Interface mutations in a minibinder against a Deinococcaceae cupin domain-containing protein

The starting design was a helical minibinder of 89 residues, set against the loops, strands and helices of a cupin domain-containing protein from Deinococcaceae. All structures and binding outcomes described here were computed, and none came from an assay.

Target sequence: MKGDAPPTRSRLGERLRALRQARGMTLQQLADASKCSRSFLSMLERGQTDVSATLLQRLAAAFQLSAADLLPDEARSDILKVVRRGEAPRSVQLGPGVQVQVLFTDLLQKIQPVLLSLEPGSEQRNDVGHAGEEFIYVLDGEIQLTVHHSAPRTLRTGDSAYYPSALPHCIGNVSSSEARILTMSTPPRLI

Starting binder sequence: SIEQIPERMFQFLNLYANDPGMVDDIIGLAQEILQAIIDFPLAMHEFEREVMAGLERNPGLPQGIQEEVRRVMEKYMRKHEERMRRRRQ

The predicted pose of the binder on its target:
Amino acid sequence: MKGDAPPTRSRLGERLRALRQARGMTLQQLADASKCSRSFLSMLERGQTDVSATLLQRLAAAFQLSAADLLPDEARSDILKVVRRGEAPRSVQLGPGVQVQVLFTDLLQKIQPVLLSLEPGSEQRNDVGHAGEEFIYVLDGEIQLTVHHSAPRTLRTGDSAYYPSALPHCIGNVSSSEARILTMSTPPRLI
Amino acid sequence: SIEQIPERMFQFLNLYANDPGMVDDIIGLAQEILQAIIDFPLAMHEFEREVMAGLERNPGLPQGIQEEVRRVMEKYMRKHEERMRRRRQ
């Protein structure tokens, strides 16, 4: 009979150790960066103590990761995820004339790819913005992109743009035909 | 950060509220995360706090979805408390 499955603390500890060793850090260096004692960190890596959410965030920050990146593998999806045409979640209407298809619904991934379809005269506006970065690529048609107070910029099939998503932004279709774009955001956002 | 995960869950739930299969998948992902943090008291309480706040901020979600989210969160809090009790003994 196999022994009891390792507790989640043991899996987190193993991941922390692997990350630390991969970056060539000593226990003391990681302890210093995360504001905890070396002995506590040693116990944590061996699965012998709990970690607070605050300490988990500090440990992740020491590796330039998020706390979610430190979750055990069983909480994460497979390394390679493939969504075949026809297997993606269905397109839904996000607003008048705007359809969205979310390709992955992963709560832990750092990038959110989305296919956006805009009928003539429609727009997708984000007046608040969110921390992060967003990339767009025009698959077909023509859009106008406004970021913050910029003049609208026309993008056509094959054009791309990148912008800080914390700034207000608007994607509009002032042309006479449907536009289709691929967007990618990090941290993940649904537009 | 852990507190951002429930916010993303509610974004997906709002988007796919009329798709029961997607709703089940989204809630299932949250359950996997809850299981992974089950032994970390502050992470569990922070996650619960954000889920309860998210329910308050999203009253337009169908009641069946709200009830299921609440049920799942309560289930994992009970599991957490039981595991913490065993470790103190």
């Amino acid at each position: 009979m196999k022994g009891d499955a390792p507790p989640t603390r043991s899996r987190l500890g193993e991941r922390l150790r692997a990350l630390r060793q991969a970056r060539g850090m000593t226990l003391q260096q990681l302890a210093d960066a995360s504001k905890c004692s070396r002995s506590f960190l040693s116990m944590l890596e061996r699965g012998q103590t709990d970690v607070s959410a605050t300490l988990l965030q500090r440990l992740a920050a020491a590796f330039q990761l998020s706390a979610a990146d430190l979750l055990p593998d069983e909480a994460r999806s497979d390394i390679l995820k493939v969504v075949r045409r026809g297997e993606a979640p269905r397109s839904v209407q996000l607003g008048p004339g705007v359809q969205v298809q979310v390709l992955f619904t992963d709560l832990l991934q750092k990038i959110q790819p989305v296919l956006l379809s805009l009928e003539p005269g429609s727009e997708q506006r984000n007046d608040v913005g969110h921390a992060g970065e967003e990339f767009i690529y025009v698959l077909d048609g023509e859009i106008q992109l406004t970021v913050h107070h910029s003049a609208p910029r026309t993008l056509r099939t094959g054009d791309s743009a990148y912008y800080p998503s914390a700034l207000p932004h608007c994607i509009g279709n002032v042309s006479s035909s449907e536009a289709r774009i691929l967007t990618m955001s990090t941290p993940p956002r649904l537009i | 950060s852990i507190e951002q995960i429930p916010e993303r869950m509610f974004q997906f739930l709002n988007l796919y509220a009329n798709d029961p299969g997607m709703v089940d998948d989204i809630i299932g992902l949250a359950q996997e995360i809850l299981q992974a943090i089950i032994d970390f008291p502050l992470a569990m309480h922070e996650f619960e706090r954000e889920v309860m706040a998210g329910l308050e901020r999203n009253p337009g979600l169908p009641q069946g979805i709200q009830e299921e989210v609440r049920r799942v969160m309560e289930k994992y809090m009970r599991k957490h408390e039981e595991r913490m009790r065993r470790r103190r003994q």

The binder's first two helices gathered around target Leu107, with binder Phe12 also reaching target Thr105, Gln112 and Leu190. Binder Asp19 formed a salt bridge with target Arg90, and binder Phe40 lay against target Thr8, Arg9, Leu12 and Val51. Each step mutated the working design, meaning the best binder up to that point.

Step 1 changed serine 1 to aspartate, arginine 8 to tyrosine, methionine 9 to valine and asparagine 18 to glutamine, and was predicted to hurt binding. Binder Arg8 had hydrogen-bonded to the backbone of target Leu107, a residue that binder Met9 also touched. The variant could not be placed reliably, so damage to this patch was only an inference.

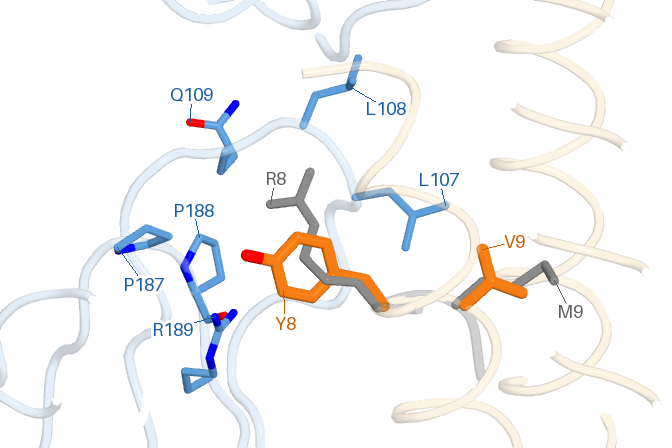
Arginine 8 to tyrosine and methionine 9 to valine are overlaid on the earlier pose near target Leu107 and Pro188, with old side chains gray, new ones orange and target residues blue. Each close-up shows one of several predicted models, with close polar atoms joined by dashes; the text follows the consensus of the predictions, so the two can differ.

Under step 2, aspartate 19 to tyrosine and leucine 42 to glutamine, predicted binding was worse. No dependable pose emerged. Tyrosine cannot keep the salt bridge to target Arg90, a plausible cost, although binder Leu42 had also contacted target Ser52.

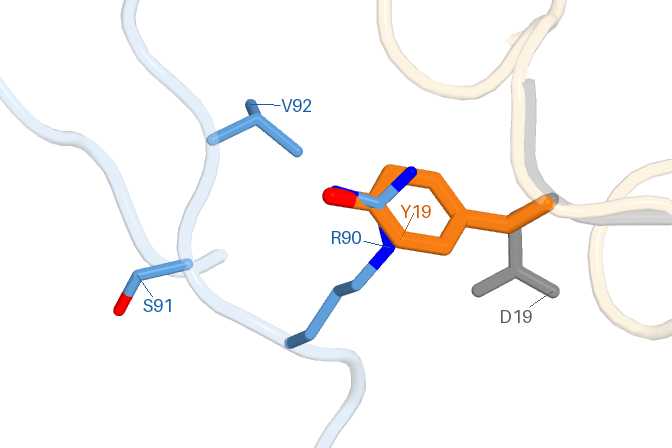
Aspartate 19 to tyrosine is overlaid on the earlier pose beside target Arg90, Ser91 and Val92.

The verdict on step 3, glutamate 32 to arginine and alanine 43 to methionine, was improved predicted binding. Binder Ala43 had lacked a steady partner, whereas methionine reached from the third helix to target Val51, Ser52, Ala53 and Leu56. Binder Arg32 replaced a glancing contact with a hydrogen bond to the backbone of target Arg76. Either gain could have helped, and both mutations entered the working design.

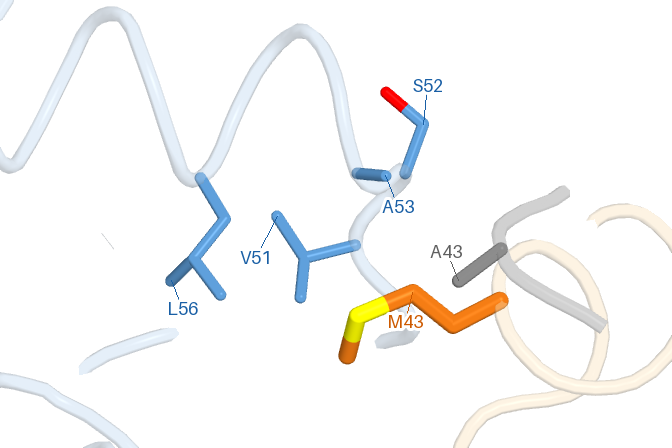
Alanine 43 to methionine is shown with target Val51, Ser52, Ala53 and Leu56.

Step 4 changed phenylalanine 40 to serine and glutamate 46 to isoleucine, and hurt modelled binding. The small serine lost the ring's packing around target Leu12, and isoleucine could not keep the glutamate's hydrogen bond to the backbone of target Ala53. The pose also shifted.

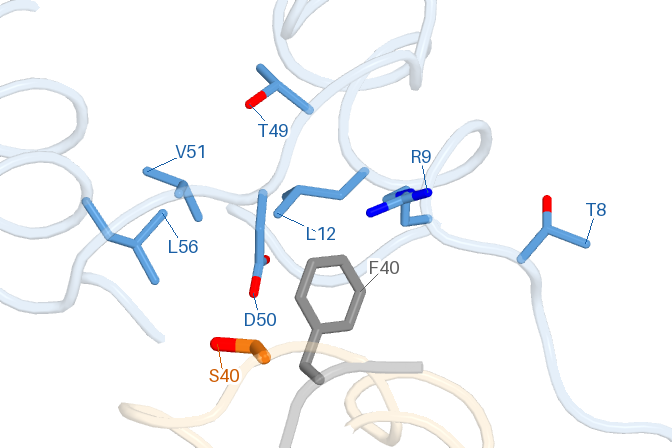
Phenylalanine 40 to serine is shown with target Thr8, Arg9, Leu12 and Val51.

Under step 5, glutamine 11 to leucine, arginine 32 to asparagine, leucine 42 to serine and methionine 43 to valine, predicted binding was essentially unaffected. Binder Asn32 and Val43 only grazed the target, but binder Ser42 added a hydrogen bond to target Asp50, possibly offsetting the losses. The working design was kept.

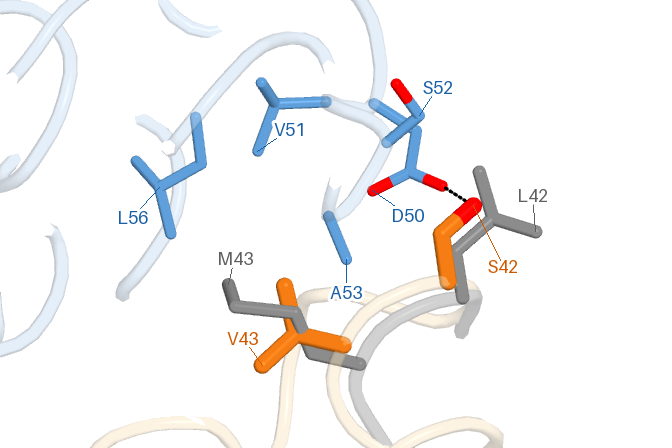
Leucine 42 to serine and methionine 43 to valine are shown with target Asp50, Ser52 and Leu56.

The verdict on step 6, phenylalanine 40 to glutamine and proline 41 to asparagine, was reduced computed binding. Binder Gln40 left the ring's site for target Ser10 and Pro72, while binder Asn41 kept little of the proline's contact with target Asp50. Poorer nonpolar packing was a likely cause.

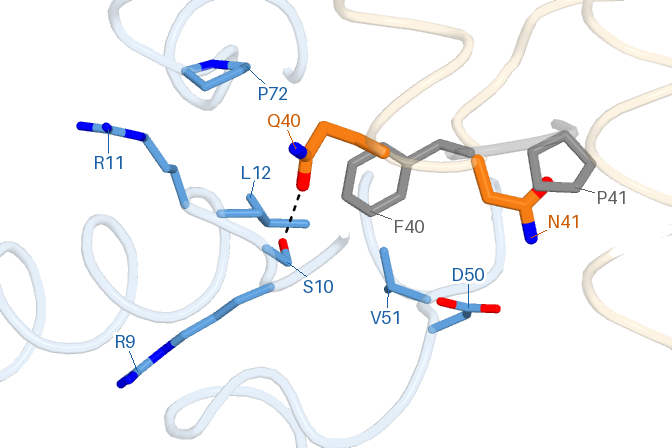
Phenylalanine 40 to glutamine and proline 41 to asparagine are shown with target Ser10, Leu12, Asp50 and Pro72.

Step 7 changed phenylalanine 12 to glutamine and aspartate 19 to leucine, and was predicted to hurt binding severely. It removed both the ring lying on target Val102, Thr105, Leu107 and Leu190 and the charge paired with target Arg90. No reliable pose remained, and the two effects could not be separated.

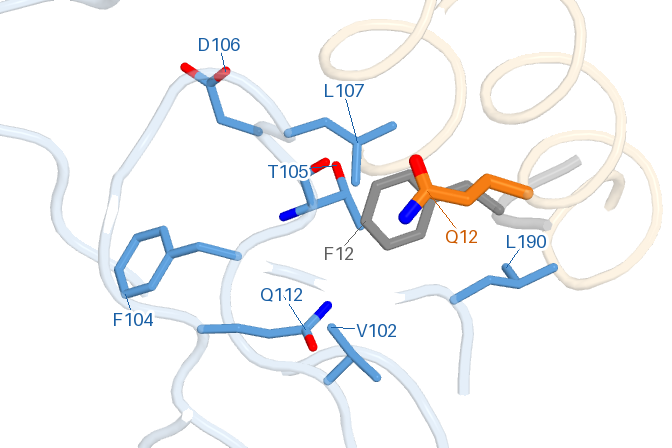
Phenylalanine 12 to glutamine is shown with target Val102, Thr105, Leu107 and Leu190.

Under step 8, isoleucine 5 to leucine, glutamine 11 to tryptophan, phenylalanine 12 to methionine and phenylalanine 40 to histidine, modelled binding was worse. Binder Leu5 and Trp11 retained the earlier partners, but binder Met12 no longer reached target Val102 or Leu190. Binder His40 traded packing against target Thr8 and Val51 for a hydrogen bond to target Asp50, which apparently did not cover the losses.

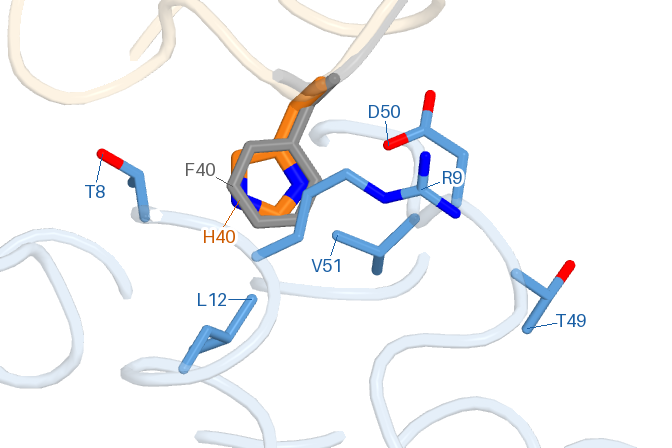
Phenylalanine 40 to histidine is shown with target Arg9, Leu12, Asp50 and Val51.

The verdict on step 9, arginine 8 to asparagine and valine 51 to phenylalanine, was roughly unchanged predicted binding. Binder Asn8 only brushed target Pro188, where arginine had rested, suggesting that this contact was dispensable. Binder position 51 had no steady partner in either form. Neither mutation was retained.

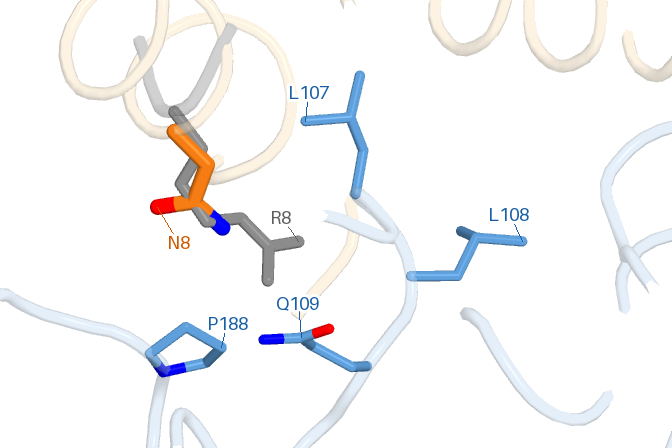
Arginine 8 to asparagine is shown with target Leu107 and Pro188.

Step 10 changed arginine 8 to glutamate, aspartate 19 to leucine, isoleucine 33 to threonine and methionine 43 to serine, and greatly hurt predicted binding. The pose was uncertain. Possible costs included the salt bridge to target Arg90 and nonpolar packing, which binder Ile33 had supplied at target Leu107 and Leu108, and binder Met43 around target Leu56.

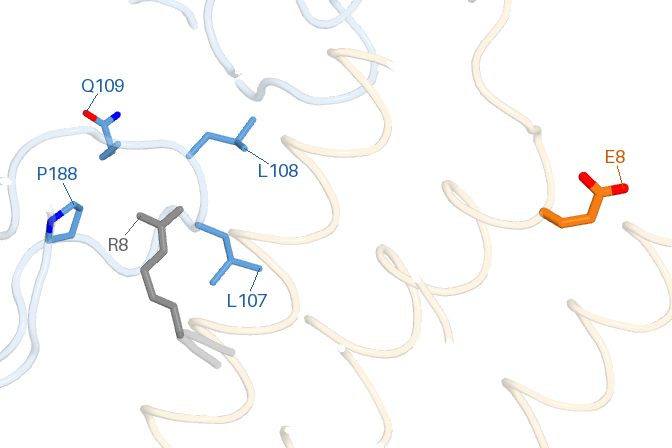
Arginine 8 to glutamate is overlaid on the earlier pose near target Leu107 and Pro188.

Under step 11, leucine 29 to glycine and alanine 36 to leucine, computed binding was about the same. Glycine gave up most of the packing against target Thr105 and Leu107, and binder Leu36 merely skimmed target Pro72, where alanine had sat. This suggested that binder Leu29 contributed little. The working design stood.

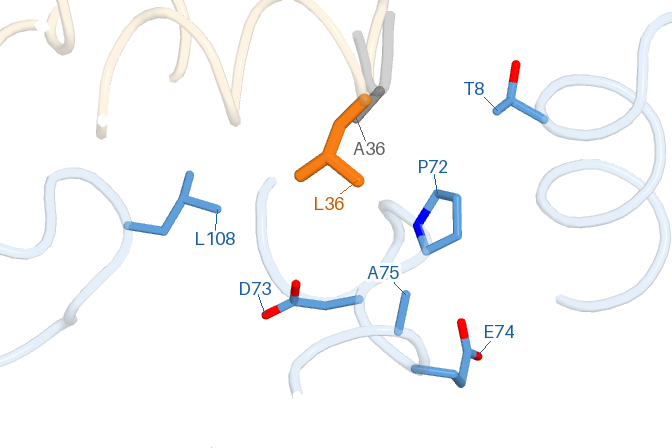
Alanine 36 to leucine is shown with target Pro72, Ala75 and Leu108.

The verdict on step 12, isoleucine 5 to glutamine, arginine 8 to leucine, proline 41 to aspartate and arginine 87 to phenylalanine, was sharply reduced predicted binding. Without a trustworthy pose, any explanation was tentative. Glutamine may have suited target Leu107 and Leu108 less well than isoleucine, and binder Asp41 may have repelled target Asp50.

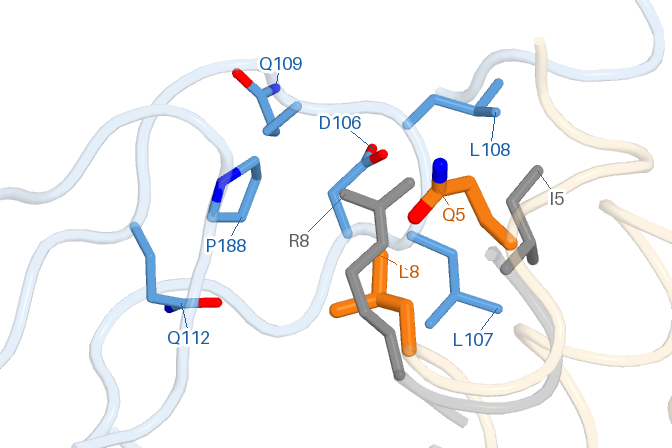
Arginine 8 to leucine and isoleucine 5 to glutamine are overlaid on the earlier pose near target Leu107, Leu108 and Pro188.

Step 13 changed arginine 8 to threonine, leucine 15 to methionine, asparagine 18 to glutamate and leucine 29 to glutamine, and was predicted to help binding greatly. Binder Gln29 hydrogen-bonded to the backbone of target Thr105 and Leu107, which a leucine side chain cannot do. Binder Thr8 contacted target Leu107 in place of Pro188, and binder Met15 kept target Val92 while exchanging Val100 for Val102 and Leu190. Binder Glu18 brought a complementary charge to the edge of target Arg90. No mutation was tested alone, and all four entered the working design.

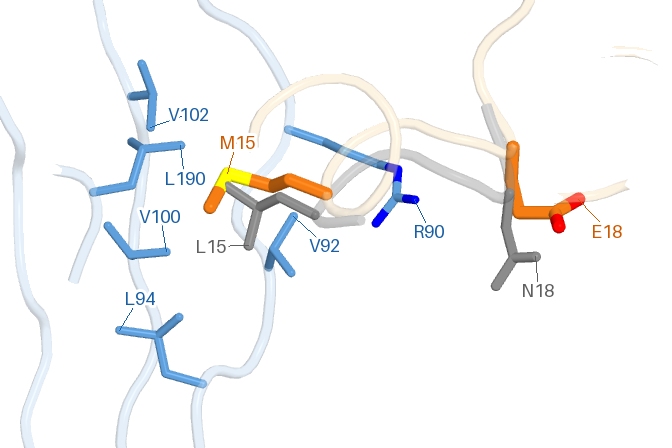
Leucine 15 to methionine and asparagine 18 to glutamate are shown with target Arg90, Val92, Val102 and Leu190.

Under step 14, tyrosine 16 to phenylalanine, alanine 30 to leucine, phenylalanine 40 to leucine and leucine 42 to methionine, predicted binding was largely unaffected. Binder Phe16 lost the hydrogen bond to the backbone of target Arg90 but gained target Val92 and Val102, perhaps balancing the sparse contact of binder Leu40. Binder positions 30 and 42 kept their partners. The variant was not carried forward.

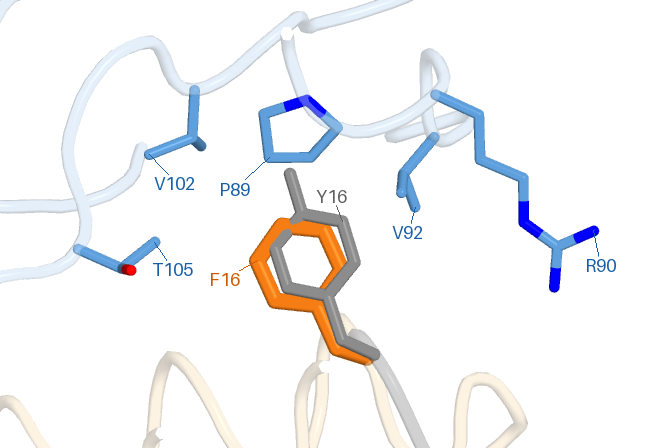
Tyrosine 16 to phenylalanine is shown with target Pro89, Arg90, Val92 and Val102.

The verdict on step 15, phenylalanine 12 to tyrosine, tyrosine 16 to glutamine, aspartate 39 to glutamine and phenylalanine 40 to arginine, was reduced modelled binding. Binder Tyr12 added a hydrogen bond to target Gln112, and binder Gln16 still bonded to the backbone of target Arg90. The cost more probably lay in the binder loop, where Gln39 lost the hydrogen bonds to target Thr8 and Arg9, and binder Arg40 scarcely met target Leu12 and Val51.

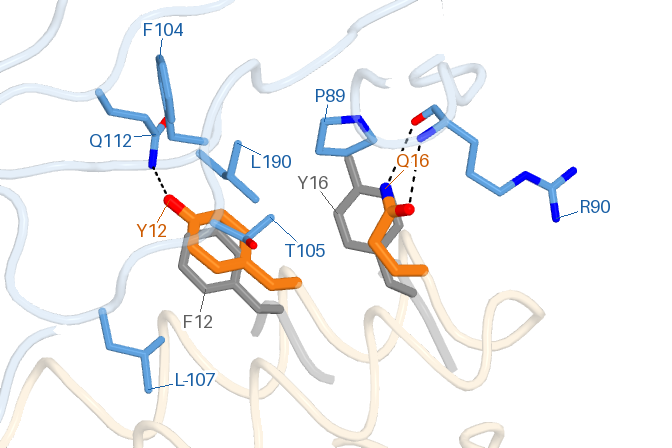
Phenylalanine 12 to tyrosine and tyrosine 16 to glutamine are shown with target Pro89, Arg90, Leu107 and Gln112.

Step 16 changed isoleucine 2 to arginine, phenylalanine 12 to tryptophan, isoleucine 33 to tyrosine and glutamate 46 to tyrosine, and badly hurt computed binding. Binder Arg2 lost target Ala67 and Leu71, and binder Tyr46 lost the hydrogen bond to target Ala53. Binder Trp12 and Tyr33 moved off target Val102 and Leu107, respectively, suggesting that the bulkier side chains fitted poorly.

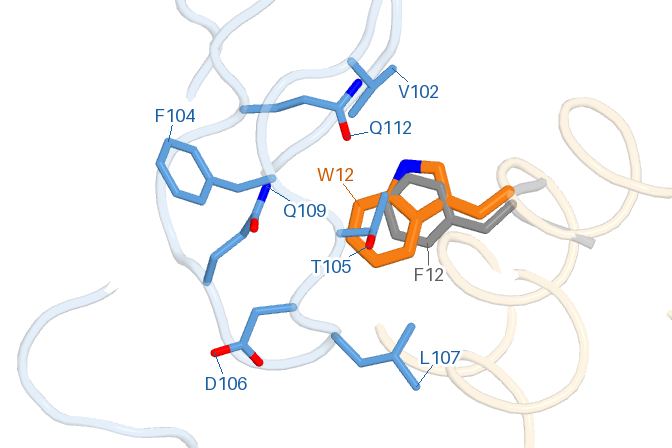
Phenylalanine 12 to tryptophan is shown with target Val102, Thr105, Leu107 and Gln109.

Under step 17, glutamine 29 to tryptophan and isoleucine 38 to tyrosine, predicted binding was far worse. Binder Trp29 spread over more of the target and hydrogen-bonded to target Asp106, but gave up the backbone bonds to target Thr105 and Leu107. Binder Tyr38 lost a marginal contact with target Thr8. Broader contact apparently did not replace a close polar fit.

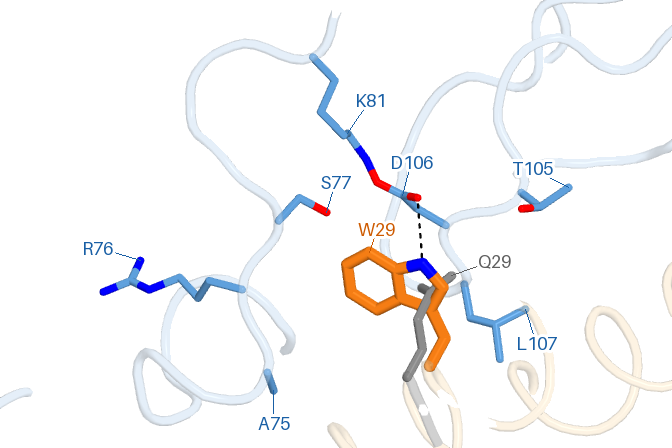
Glutamine 29 to tryptophan is shown with target Arg76, Thr105, Asp106 and Leu107.

The verdict on step 18, isoleucine 5 to threonine, aspartate 25 to histidine, glutamine 29 to arginine and arginine 83 to phenylalanine, was greatly reduced predicted binding. Binder Thr5 still met target Leu107, and binder Phe83 had no steady partner. Binder His25 gained a hydrogen bond to target Thr105, and binder Arg29 a salt bridge to target Asp106. Losing the glutamine's bonds to the target backbone may have outweighed these gains.

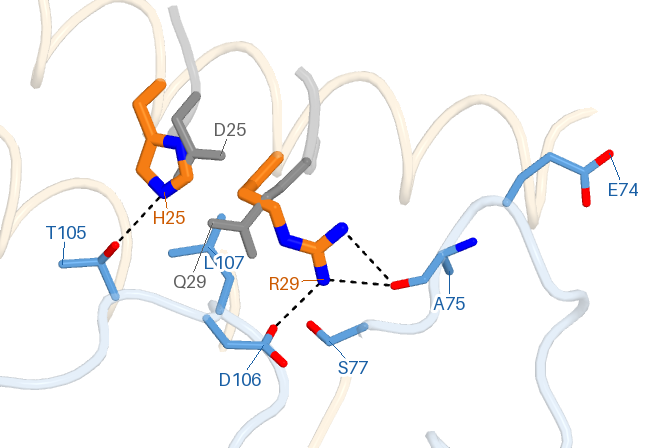
Glutamine 29 to arginine and aspartate 25 to histidine are shown with target Ala75, Thr105 and Asp106.

The best design overall was that of step 13, which carried Thr8, Met15, Glu18 and Gln29 along with Arg32 and Met43 from step 3. It was predicted to bind far better than the start, and its interface was modelled with confidence.

Final binder sequence: SIEQIPETMFQFLNMYAEDPGMVDDIIGQAQRILQAIIDFPLMMHEFEREVMAGLERNPGLPQGIQEEVRRVMEKYMRKHEERMRRRRQ

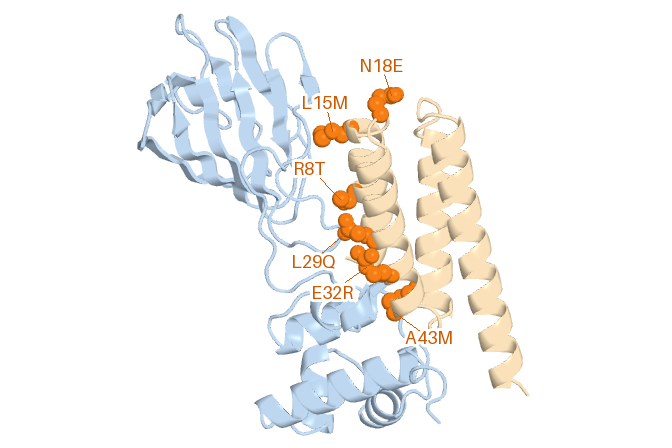
The final complex is shown with the target pale blue, the binder pale orange and side chains that differ from the start as orange spheres.

Because mutations came in groups, preferences at single positions remained inferences. The predictions favored nonpolar binder residues Ile5, Met9, Phe12 and Ile33 around target Leu107, with binder Gln29 bonding to that loop's backbone. Near target Arg90 and Val92, they favored methionine at binder position 15, an aromatic ring at 16 and aspartate at 19. Around target Leu12, Val51 and Leu56, they favored phenylalanine or leucine at binder position 40 and methionine at 43, where valine was also tolerated. Binder position 8 accepted small polar side chains, and 42 accepted serine or methionine. The predictions disfavored variants with polar or charged residues at binder position 40, no acid at 19, tryptophan or arginine at 29, or a replacement for Phe12, even when new contacts appeared.